Side-chain replacements in a nanobody designed against SixA

The target is the phosphohistidine phosphatase SixA from a Desulfurococcaceae archaeon: MLIALMRHGEAEPKKPGVSDDERSLTQDGRLQVIKVASVLGLKPRYVVSSPLKRALETAEIVAGILGVSEVLQRDELLPEYFSLDNLRHLLNSMSLDNKDVVMLVGHSPSLEEVIQELLGGFRIYLSPGALACLEVRYPDLSNSSLKLYLRPELIK

The starting binder is a nanobody: QVQLVESGGGLVQPGGSLRLSCAASGFTFSDYAFNWYRQVPGQGLEWVTSIQDDGRTFYADSVKGRFTVSRDNPKSTVSLQMNSLKPEDTGVYYCMARRFLPGLEVHWGQGTQVTVSS

The two are predicted to dock like this:
Amino acid sequence: MLIALMRHGEAEPKKPGVSDDERSLTQDGRLQVIKVASVLGLKPRYVVSSPLKRALETAEIVAGILGVSEVLQRDELLPEYFSLDNLRHLLNSMSLDNKDVVMLVGHSPSLEEVIQELLGGFRIYLSPGALACLEVRYPDLSNSSLKLYLRPELIK
Amino acid sequence: QVQLVESGGGLVQPGGSLRLSCAASGFTFSDYAFNWYRQVPGQGLEWVTSIQDDGRTFYADSVKGRFTVSRDNPKSTVSLQMNSLKPEDTGVYYCMARRFLPGLEVHWGQGTQVTVSS
Repeated sequence: MLIALMRHGEAEPKKPGVSDDERSLTQDGRLQVIKVASVLGLKPRYVVSSPLKRALETAEIVAGILGVSEVLQRDELLPEYFSLDNLRHLLNSMSLDNKDVVMLVGHSPSLEEVIQELLGGFRIYLSPGALACLEVRYPDLSNSSLKLYLRPELIK
Repeated sequence: QVQLVESGGGLVQPGGSLRLSCAASGFTFSDYAFNWYRQVPGQGLEWVTSIQDDGRTFYADSVKGRFTVSRDNPKSTVSLQMNSLKPEDTGVYYCMARRFLPGLEVHWGQGTQVTVSS
């Protein structure tokens, strides 16, 4: 199956009196997401997002562009919870098979850390709005390979 | 030969309406999803709306409730009805056709100018 792991677009900086949960995408952050999603040749069965506002806004833009009816919110994608074990748990809850495509919108560095585990120690960087698509063997996520890597700053 | 041709752009006052059309030829229209994008002066490309091959529609928050996308498969056209236009809606509007099966195909139109003069 394919999993597309996307870092949310650039968000507003942390400010006193504003909850981290409520930081929105900047205008540049929205553009980053549009650029990547518009050239993406994938049709996900599901778009799944961290519940944080910046990730959810990213996922809603992607879902609209790709024609996915619903964005699912999952705590497994929160920065403090995202791990290879929680990725397995999340995917196993969704009644998937090896033909399915799932998009996951989350955070740096937890996305990169899980990608590194799946790729046998190979490290990649995800700039805001960047995406890595991995082919994995469902359900244990063995024998992973990188199929696509997109950074918005490389798309013009 | 694949072609997408946008039309219906023009100059309109704030609060006015326009209807854009995207005429498609050279492919099996019913197999494609369509997106509208706009190039906003000073801001780059912005996604506006999509309509899937099965007719489901999706809208950016900035246009939801004001814009309506539709498709006419027999006439091979996609339409964008734009109501309650604002100066922020000014831009070049592009139609894009996308299909995943049997393989990825993406086609862009040349664009039509929409100007909302305050």

The site is largely helical, with target residues Ile34, Ser38, Val39 and Gly64 to Leu66 in helices, and Leu40 to Lys43 and Gly67 to Ser69 in adjoining loops. The nanobody meets it with its CDR2 and CDR3 loops and its framework residues Tyr37 and Trp47. Numbering runs sequentially along each chain and follows no antibody scheme. Every verdict on binding comes from a prediction, and the structures too are computed, not measured.

What does valine in place of Arg56 do? This CDR2 arginine hydrogen-bonds to the target's Ser69, but also puts a positive charge near the target's Lys43. The variant scores below the starting design, which remains the current lead, and has no reliable placement on the target. Valine removes the charge but cannot make the side-chain bond, which may matter more.

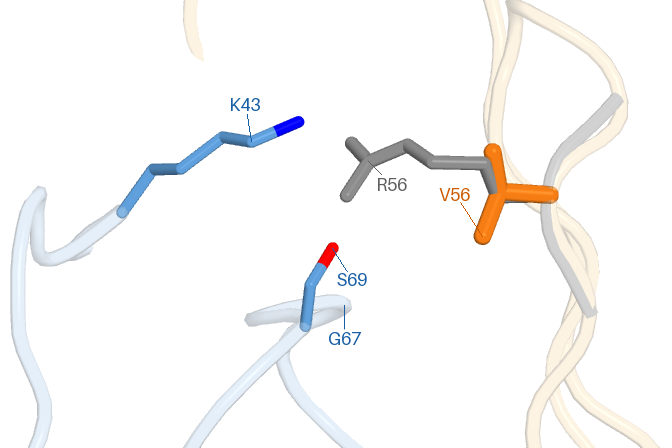
Valine in place of Arg56, laid onto the earlier pose, with the old side chain gray, the new one orange and target Lys43, Gly67 and Ser69 blue. Each close-up shows one of several predicted models, with close polar atoms joined by dashes; the description keeps to bonds found in a majority of the models.

How about arginine in place of Leu101, a CDR3 residue with no consistent target contact? This step scores above the starting design and becomes the current lead. The arginine finds no steady partner either, so the contacts do not explain the gain.

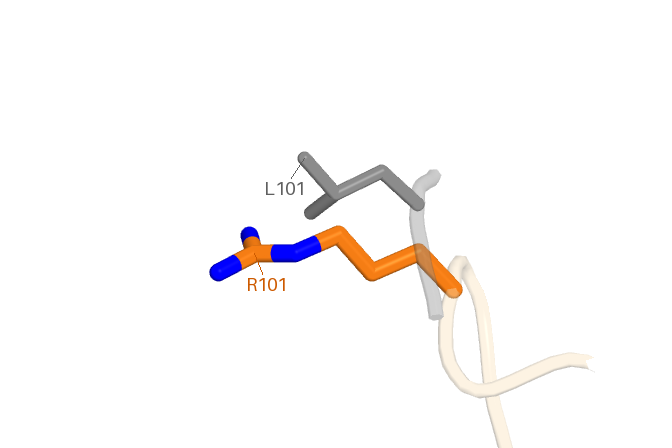
Arginine in place of Leu101, with no target residue near enough to draw.

What follows from valine in place of Pro102, its CDR3 neighbour, which also lacks a lasting contact? The design scores below the current lead, and its position on the target is uncertain. Proline restricts the backbone, so it may help shape the loop without touching the target itself.

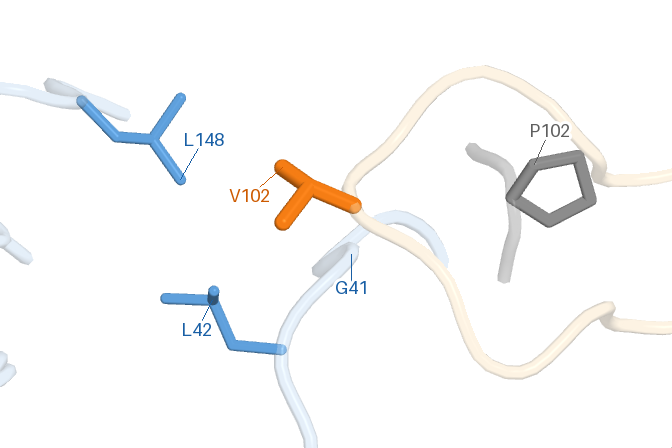
Valine in place of Pro102, laid onto the earlier pose, with target Gly41, Leu42 and Leu148.

What happens with aspartate in place of Asn35 together with tyrosine in place of Phe100? Asn35, in CDR1, grazes the target's Ile65, while Phe100, in CDR3, rests against target Gly41, Leu42, Lys43 and Leu66. The pair scores far below the current lead and yields no dependable pose. A new charge or hydroxyl near nonpolar residues could be costly to bury, but the two effects cannot be separated.

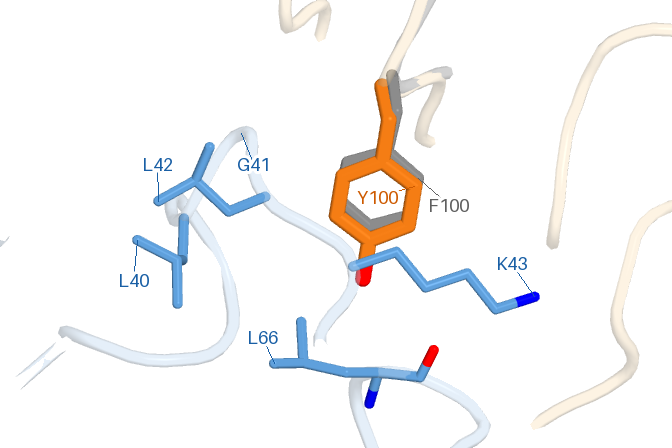
Tyrosine in place of Phe100, laid onto the earlier pose, with target Leu40 to Lys43 and Leu66.

How does the nanobody fare with lysine in place of Leu104, a CDR3 residue lying against the target's Leu40 and Gly41? It scores far below the current lead and cannot be placed with confidence. Lysine's charged tip prefers water, which probably makes it a poor cover for this uncharged patch.

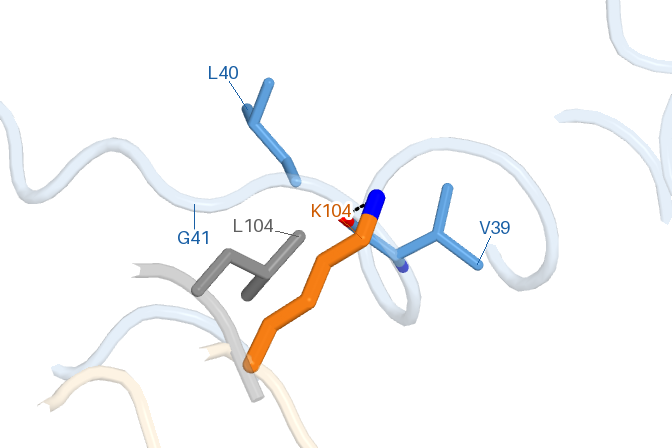
Lysine in place of Leu104, with target Val39, Leu40 and Gly41.

What of leucine in place of Phe58, combined with glutamine in place of Arg98? The CDR2 ring covers target Gly64, Gly67, Val68 and Ser69, and the CDR3 arginine bonds to the backbone of target Ile65 while touching Leu66. Together the replacements score far below the current lead, leaving the pose unresolved. The loss of a flat ring, of a long hydrogen-bond donor, or of both could be responsible.

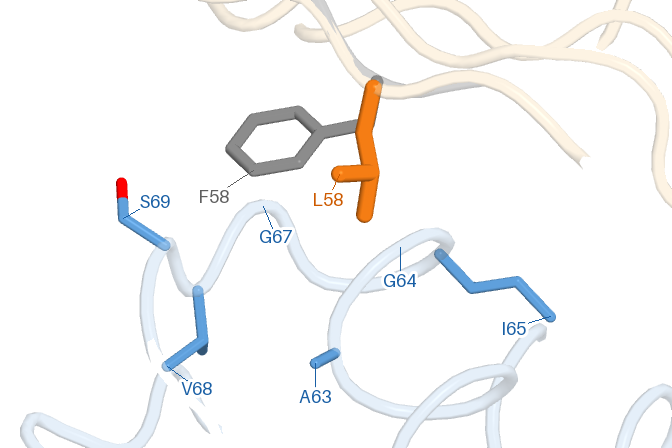
Leucine in place of Phe58, laid onto the earlier pose, with target residues including Gly64, Gly67, Val68 and Ser69.

What does tyrosine in place of Leu104 bring, where the leucine meets target Leu40 and Gly41? The result scores far below the current lead, with no trustworthy pose to inspect. Either the ring's bulk or its polar hydroxyl might be at fault, and this step alone cannot say which.

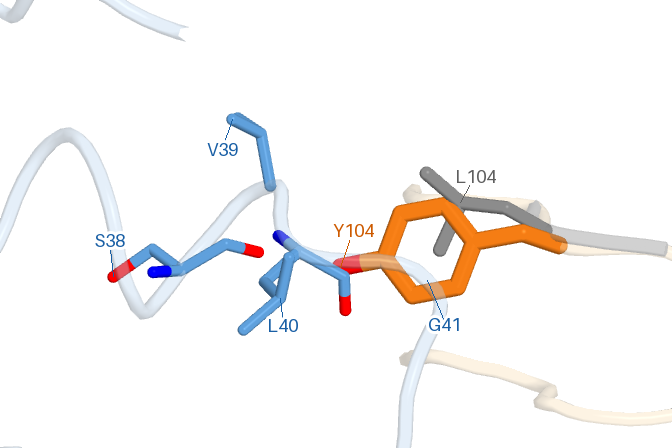
Tyrosine in place of Leu104, laid onto the earlier pose, with target Ser38 to Gly41.

And glycine in place of Phe58, whose ring spans the target's Gly64 and Gly67 to Ser69? This scores far below the current lead, and no clear binding arrangement emerges. The target's glycines leave backbone exposed, a surface that a flat ring probably covers well and that another glycine has no side chain to reach.

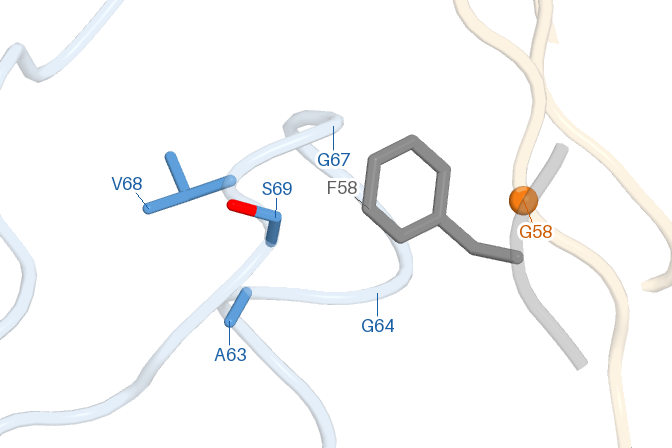
Glycine in place of Phe58, with target Ala63, Gly64, Gly67, Val68 and Ser69.

What comes of phenylalanine in place of Asn35, which only brushes the target's Ile65? Scoring far below the current lead, the variant also lacks a reliable pose. Light contact need not mean spare room, and a large ring may crowd the target or the nanobody's own side chains.

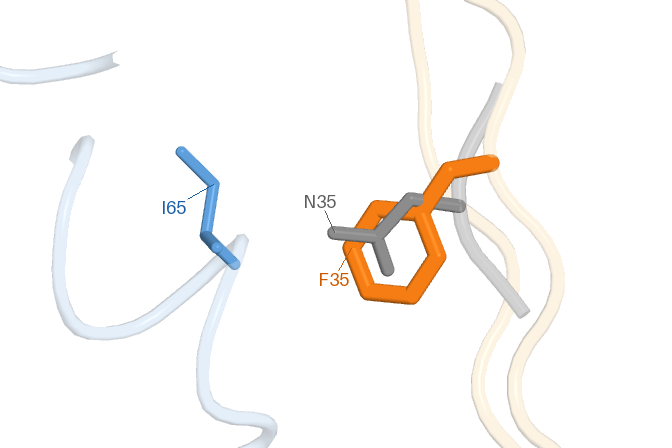
Phenylalanine in place of Asn35, with target Ile65.

How does phenylalanine in place of Arg98 compare, given the arginine's bond to the backbone of target Ile65 and its contact with Leu66? It scores far below the current lead, and the placement becomes doubtful. Backbone carbonyls need hydrogen-bond donors, and phenylalanine has none. The glutamine tried earlier has a donor but less reach, so length may matter too.

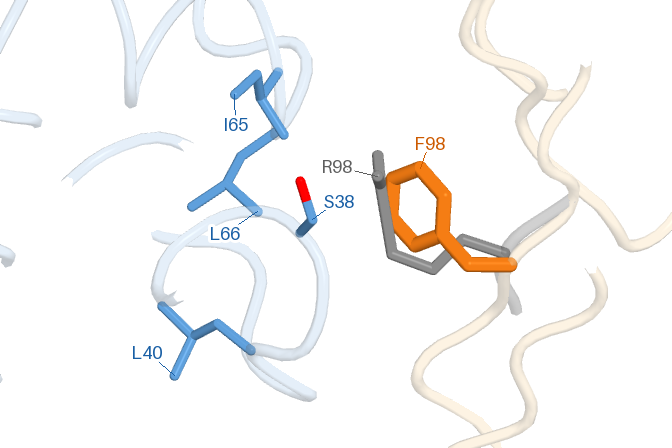
Phenylalanine in place of Arg98, laid onto the earlier pose, with target Ser38, Leu40, Ile65 and Leu66.

What about phenylalanine in place of Leu104, again where the leucine touches target Leu40 and Gly41? The design scores above the current lead and takes over, carrying Arg101 with it. The ring keeps both contacts and adds the target's Val39, so broader nonpolar coverage is the likely benefit. Since tyrosine differs only by a hydroxyl, that group now looks a likelier cause of its result than bulk.

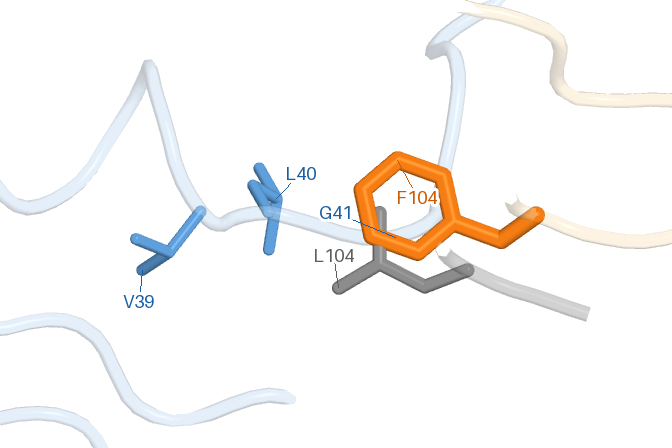
Phenylalanine in place of Leu104, with target Val39, Leu40 and Gly41.

What is the effect of proline in place of Val106, a CDR3 residue in faint contact with the target's Ser38? This step scores above the current lead and is kept. Proline sits against target Val39, and the binder's Met96 now meets target Ser38. The binder's Arg98 trades its bond to the backbone of target Ile65 for bonds to the backbones of Ala37 and Leu40. Binder Asn35 and Gln43 lose their bonds to target Ile65 and Gln27, respectively. A stiffer loop may be reseating CDR3 as a whole.

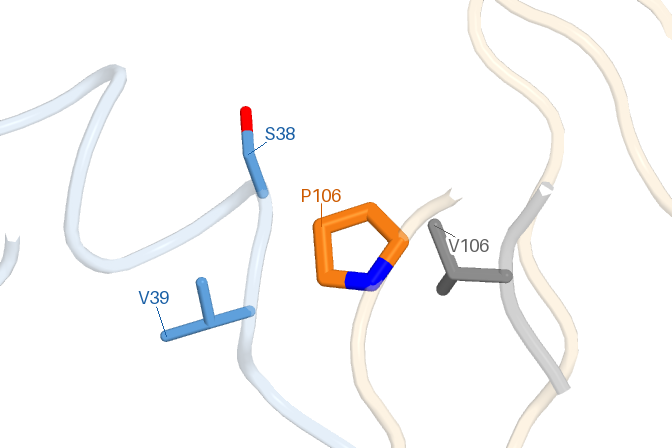
Proline in place of Val106, with target Ser38 and Val39.

Where does tyrosine in place of Arg56 leave the design, when the arginine bonds to target Ser69 and lies near Lys43? It scores far below the current lead, without a convincing pose. Removing the charge is again not enough. Tyrosine can form hydrogen bonds, but its rigid ring may hold the hydroxyl away from a partner.

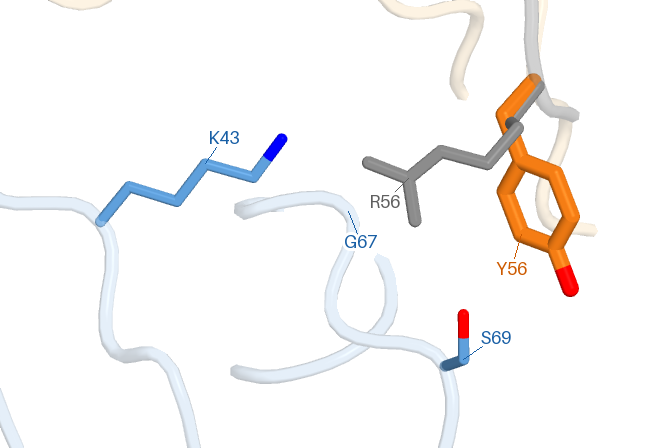
Tyrosine in place of Arg56, laid onto the earlier pose, with target Lys43, Gly67 and Ser69.

What happens with histidine in place of Ser50, the CDR2 residue that bonds to the backbone of target Gly64? The replacement scores far below the current lead and leaves the binding geometry uncertain. Serine bonds at close range, where there is probably no room for a ring.

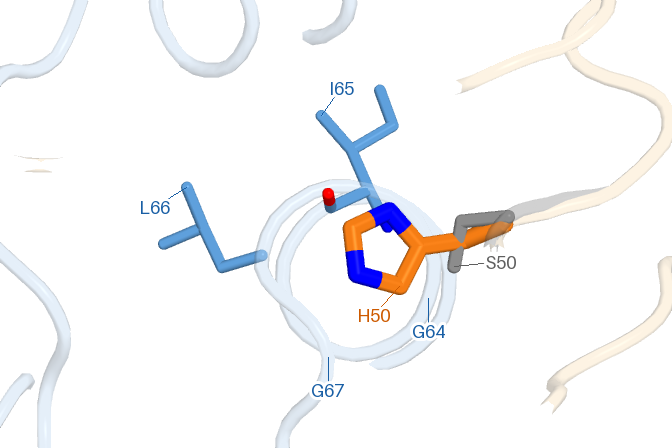
Histidine in place of Ser50, laid onto the earlier pose, with target Gly64 to Gly67.

How about glutamine in place of Arg56, along with threonine in place of Arg99? Arg56 still bonds to target Ser69 close to Lys43, whereas Arg99, in CDR3, has no regular target partner. The pair scores above the current lead, and both replacements are carried forward. Gln56 keeps the Ser69 bond without the like charge, and Thr99 makes no steady contact. Binder Asn35 regains its bond to target Ile65 and Phe104 touches target Val39 anew, while Arg101 loses a backbone bond it had come to make with target Gly41. Easing repulsion while keeping the bond would fit all the variants at position 56, but the threonine may also contribute.

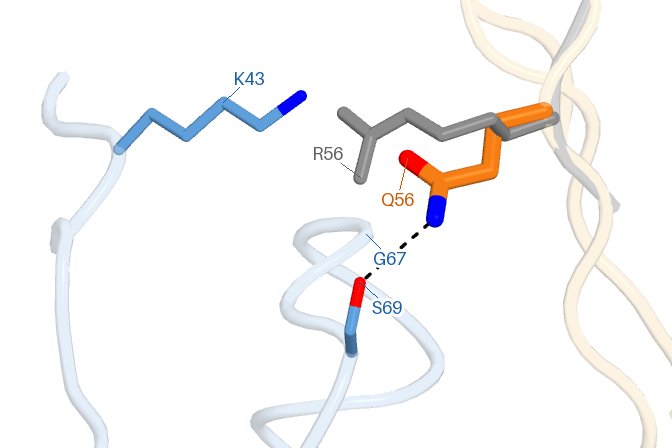
Glutamine in place of Arg56, with target Lys43, Gly67 and Ser69.

What does leucine in place of Pro106 do, where proline rests on the target's Val39? The variant scores far below the current lead. Leucine touches both target Ser38 and Val39, and binder Arg98 gains a bond to the backbone of target Ile65. However, binder Gln52 loses its bond to target Lys43, while Phe100 and Phe104 part from target Leu66 and Val39, respectively. Proline's value seems to lie in positioning other residues.

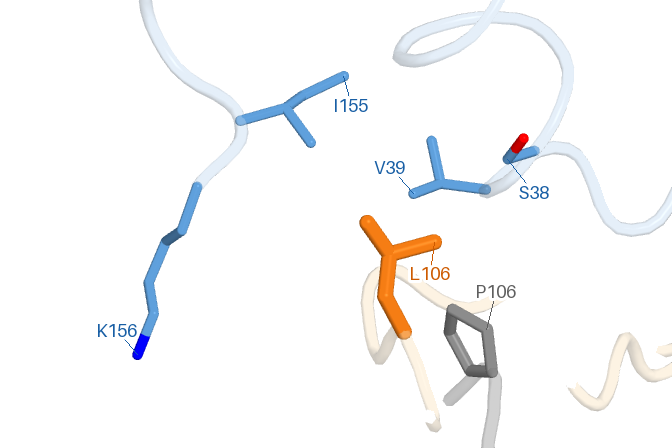
Leucine in place of Pro106, with target Ser38, Val39, Ile155 and Lys156.

What results from tryptophan in place of Phe100 plus asparagine in place of Phe104? The first phenylalanine contacts target Leu42, Lys43 and Leu66, and the second covers target Val39 to Gly41. This combination scores far below the current lead. Trp100 keeps those contacts and adds target Gly41, but Asn104 holds none consistently. Target Ser38 gains contact with binder Tyr37 and a backbone bond from Arg98, and loses Met96. Uncovering the patch under position 104 is a plausible cause, though neither replacement is tested alone.

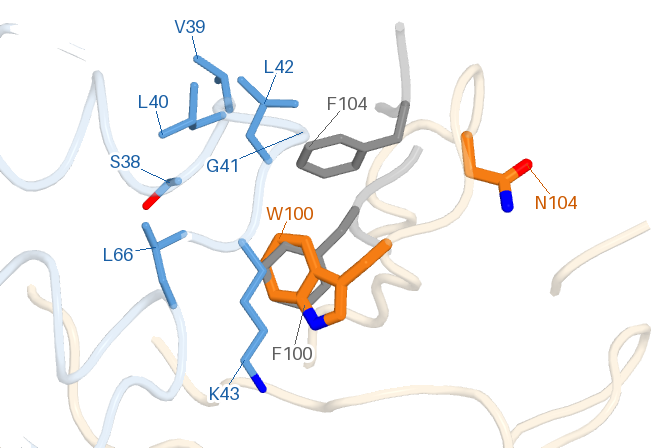
Tryptophan in place of Phe100 and asparagine in place of Phe104, with target Ser38 to Lys43 and Leu66.

And what of valine in place of Phe100, whose ring lies against target Leu42, Lys43 and Leu66? It scores far below the current lead. Valine merely skims target Gly41, and binder Gln52 loses its bond to target Lys43. Binder Arg98 leaves the backbones of target Ala37 and Leu40 and returns to Ile65 and Leu66. Valine is nonpolar but apparently too short to fill this space.

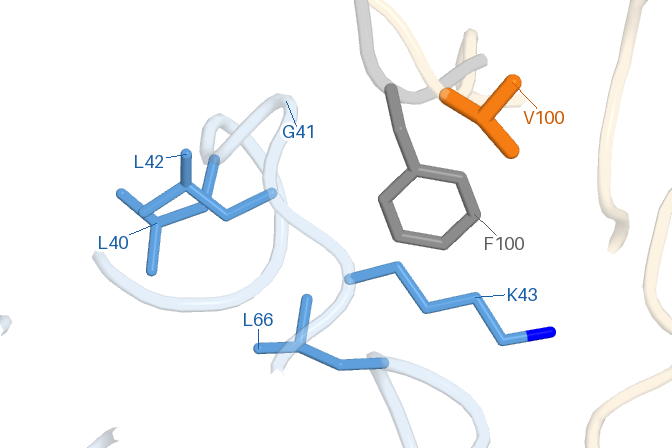
Valine in place of Phe100, with target Leu40 to Lys43 and Leu66.

The best design overall carries Gln56, Thr99, Arg101, Phe104 and Pro106, scores far above the start and has a confidently predicted interface: QVQLVESGGGLVQPGGSLRLSCAASGFTFSDYAFNWYRQVPGQGLEWVTSIQDDGQTFYADSVKGRFTVSRDNPKSTVSLQMNSLKPEDTGVYYCMARTFRPGFEPHWGQGTQVTVSS

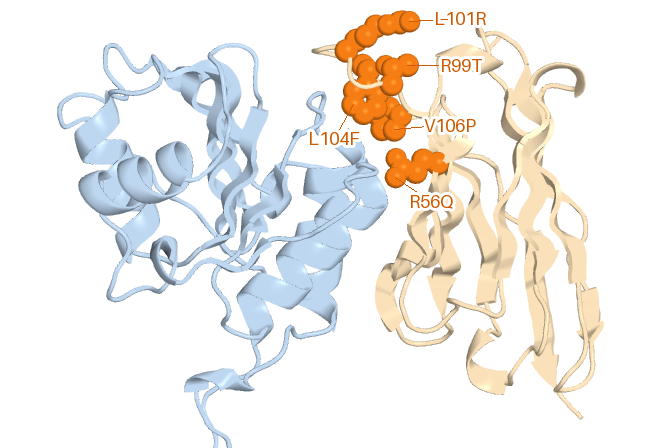
The whole final complex, with the target pale blue, the binder pale orange and the side chains that differ from the start as orange spheres.

What, then, does this target want from a binder? The predictions favor phenylalanines over its glycine-containing loops: binder Phe58 on target Gly67 to Ser69, Phe100 on target Leu42, Lys43 and Leu66, and Phe104 on target Val39 to Gly41. They also favor proline at binder position 106, probably for loop shape. The binder's Tyr37, Trp47 and Met96 cover the helical part of the site, although no step varies them.

Around these, the predictions favor polar groups of suitable reach. The binder's small Ser50 and Asn35 and long Arg98 bond to the target's backbone, while neutral Gln52 and Gln56 bond to target Lys43 and Ser69. They disfavor the rings tried at binder positions 35, 50, 56 and 98, smaller side chains at 58 and 100, charged or polar groups at 104, valine at 56, and the loss of proline at 102 or 106.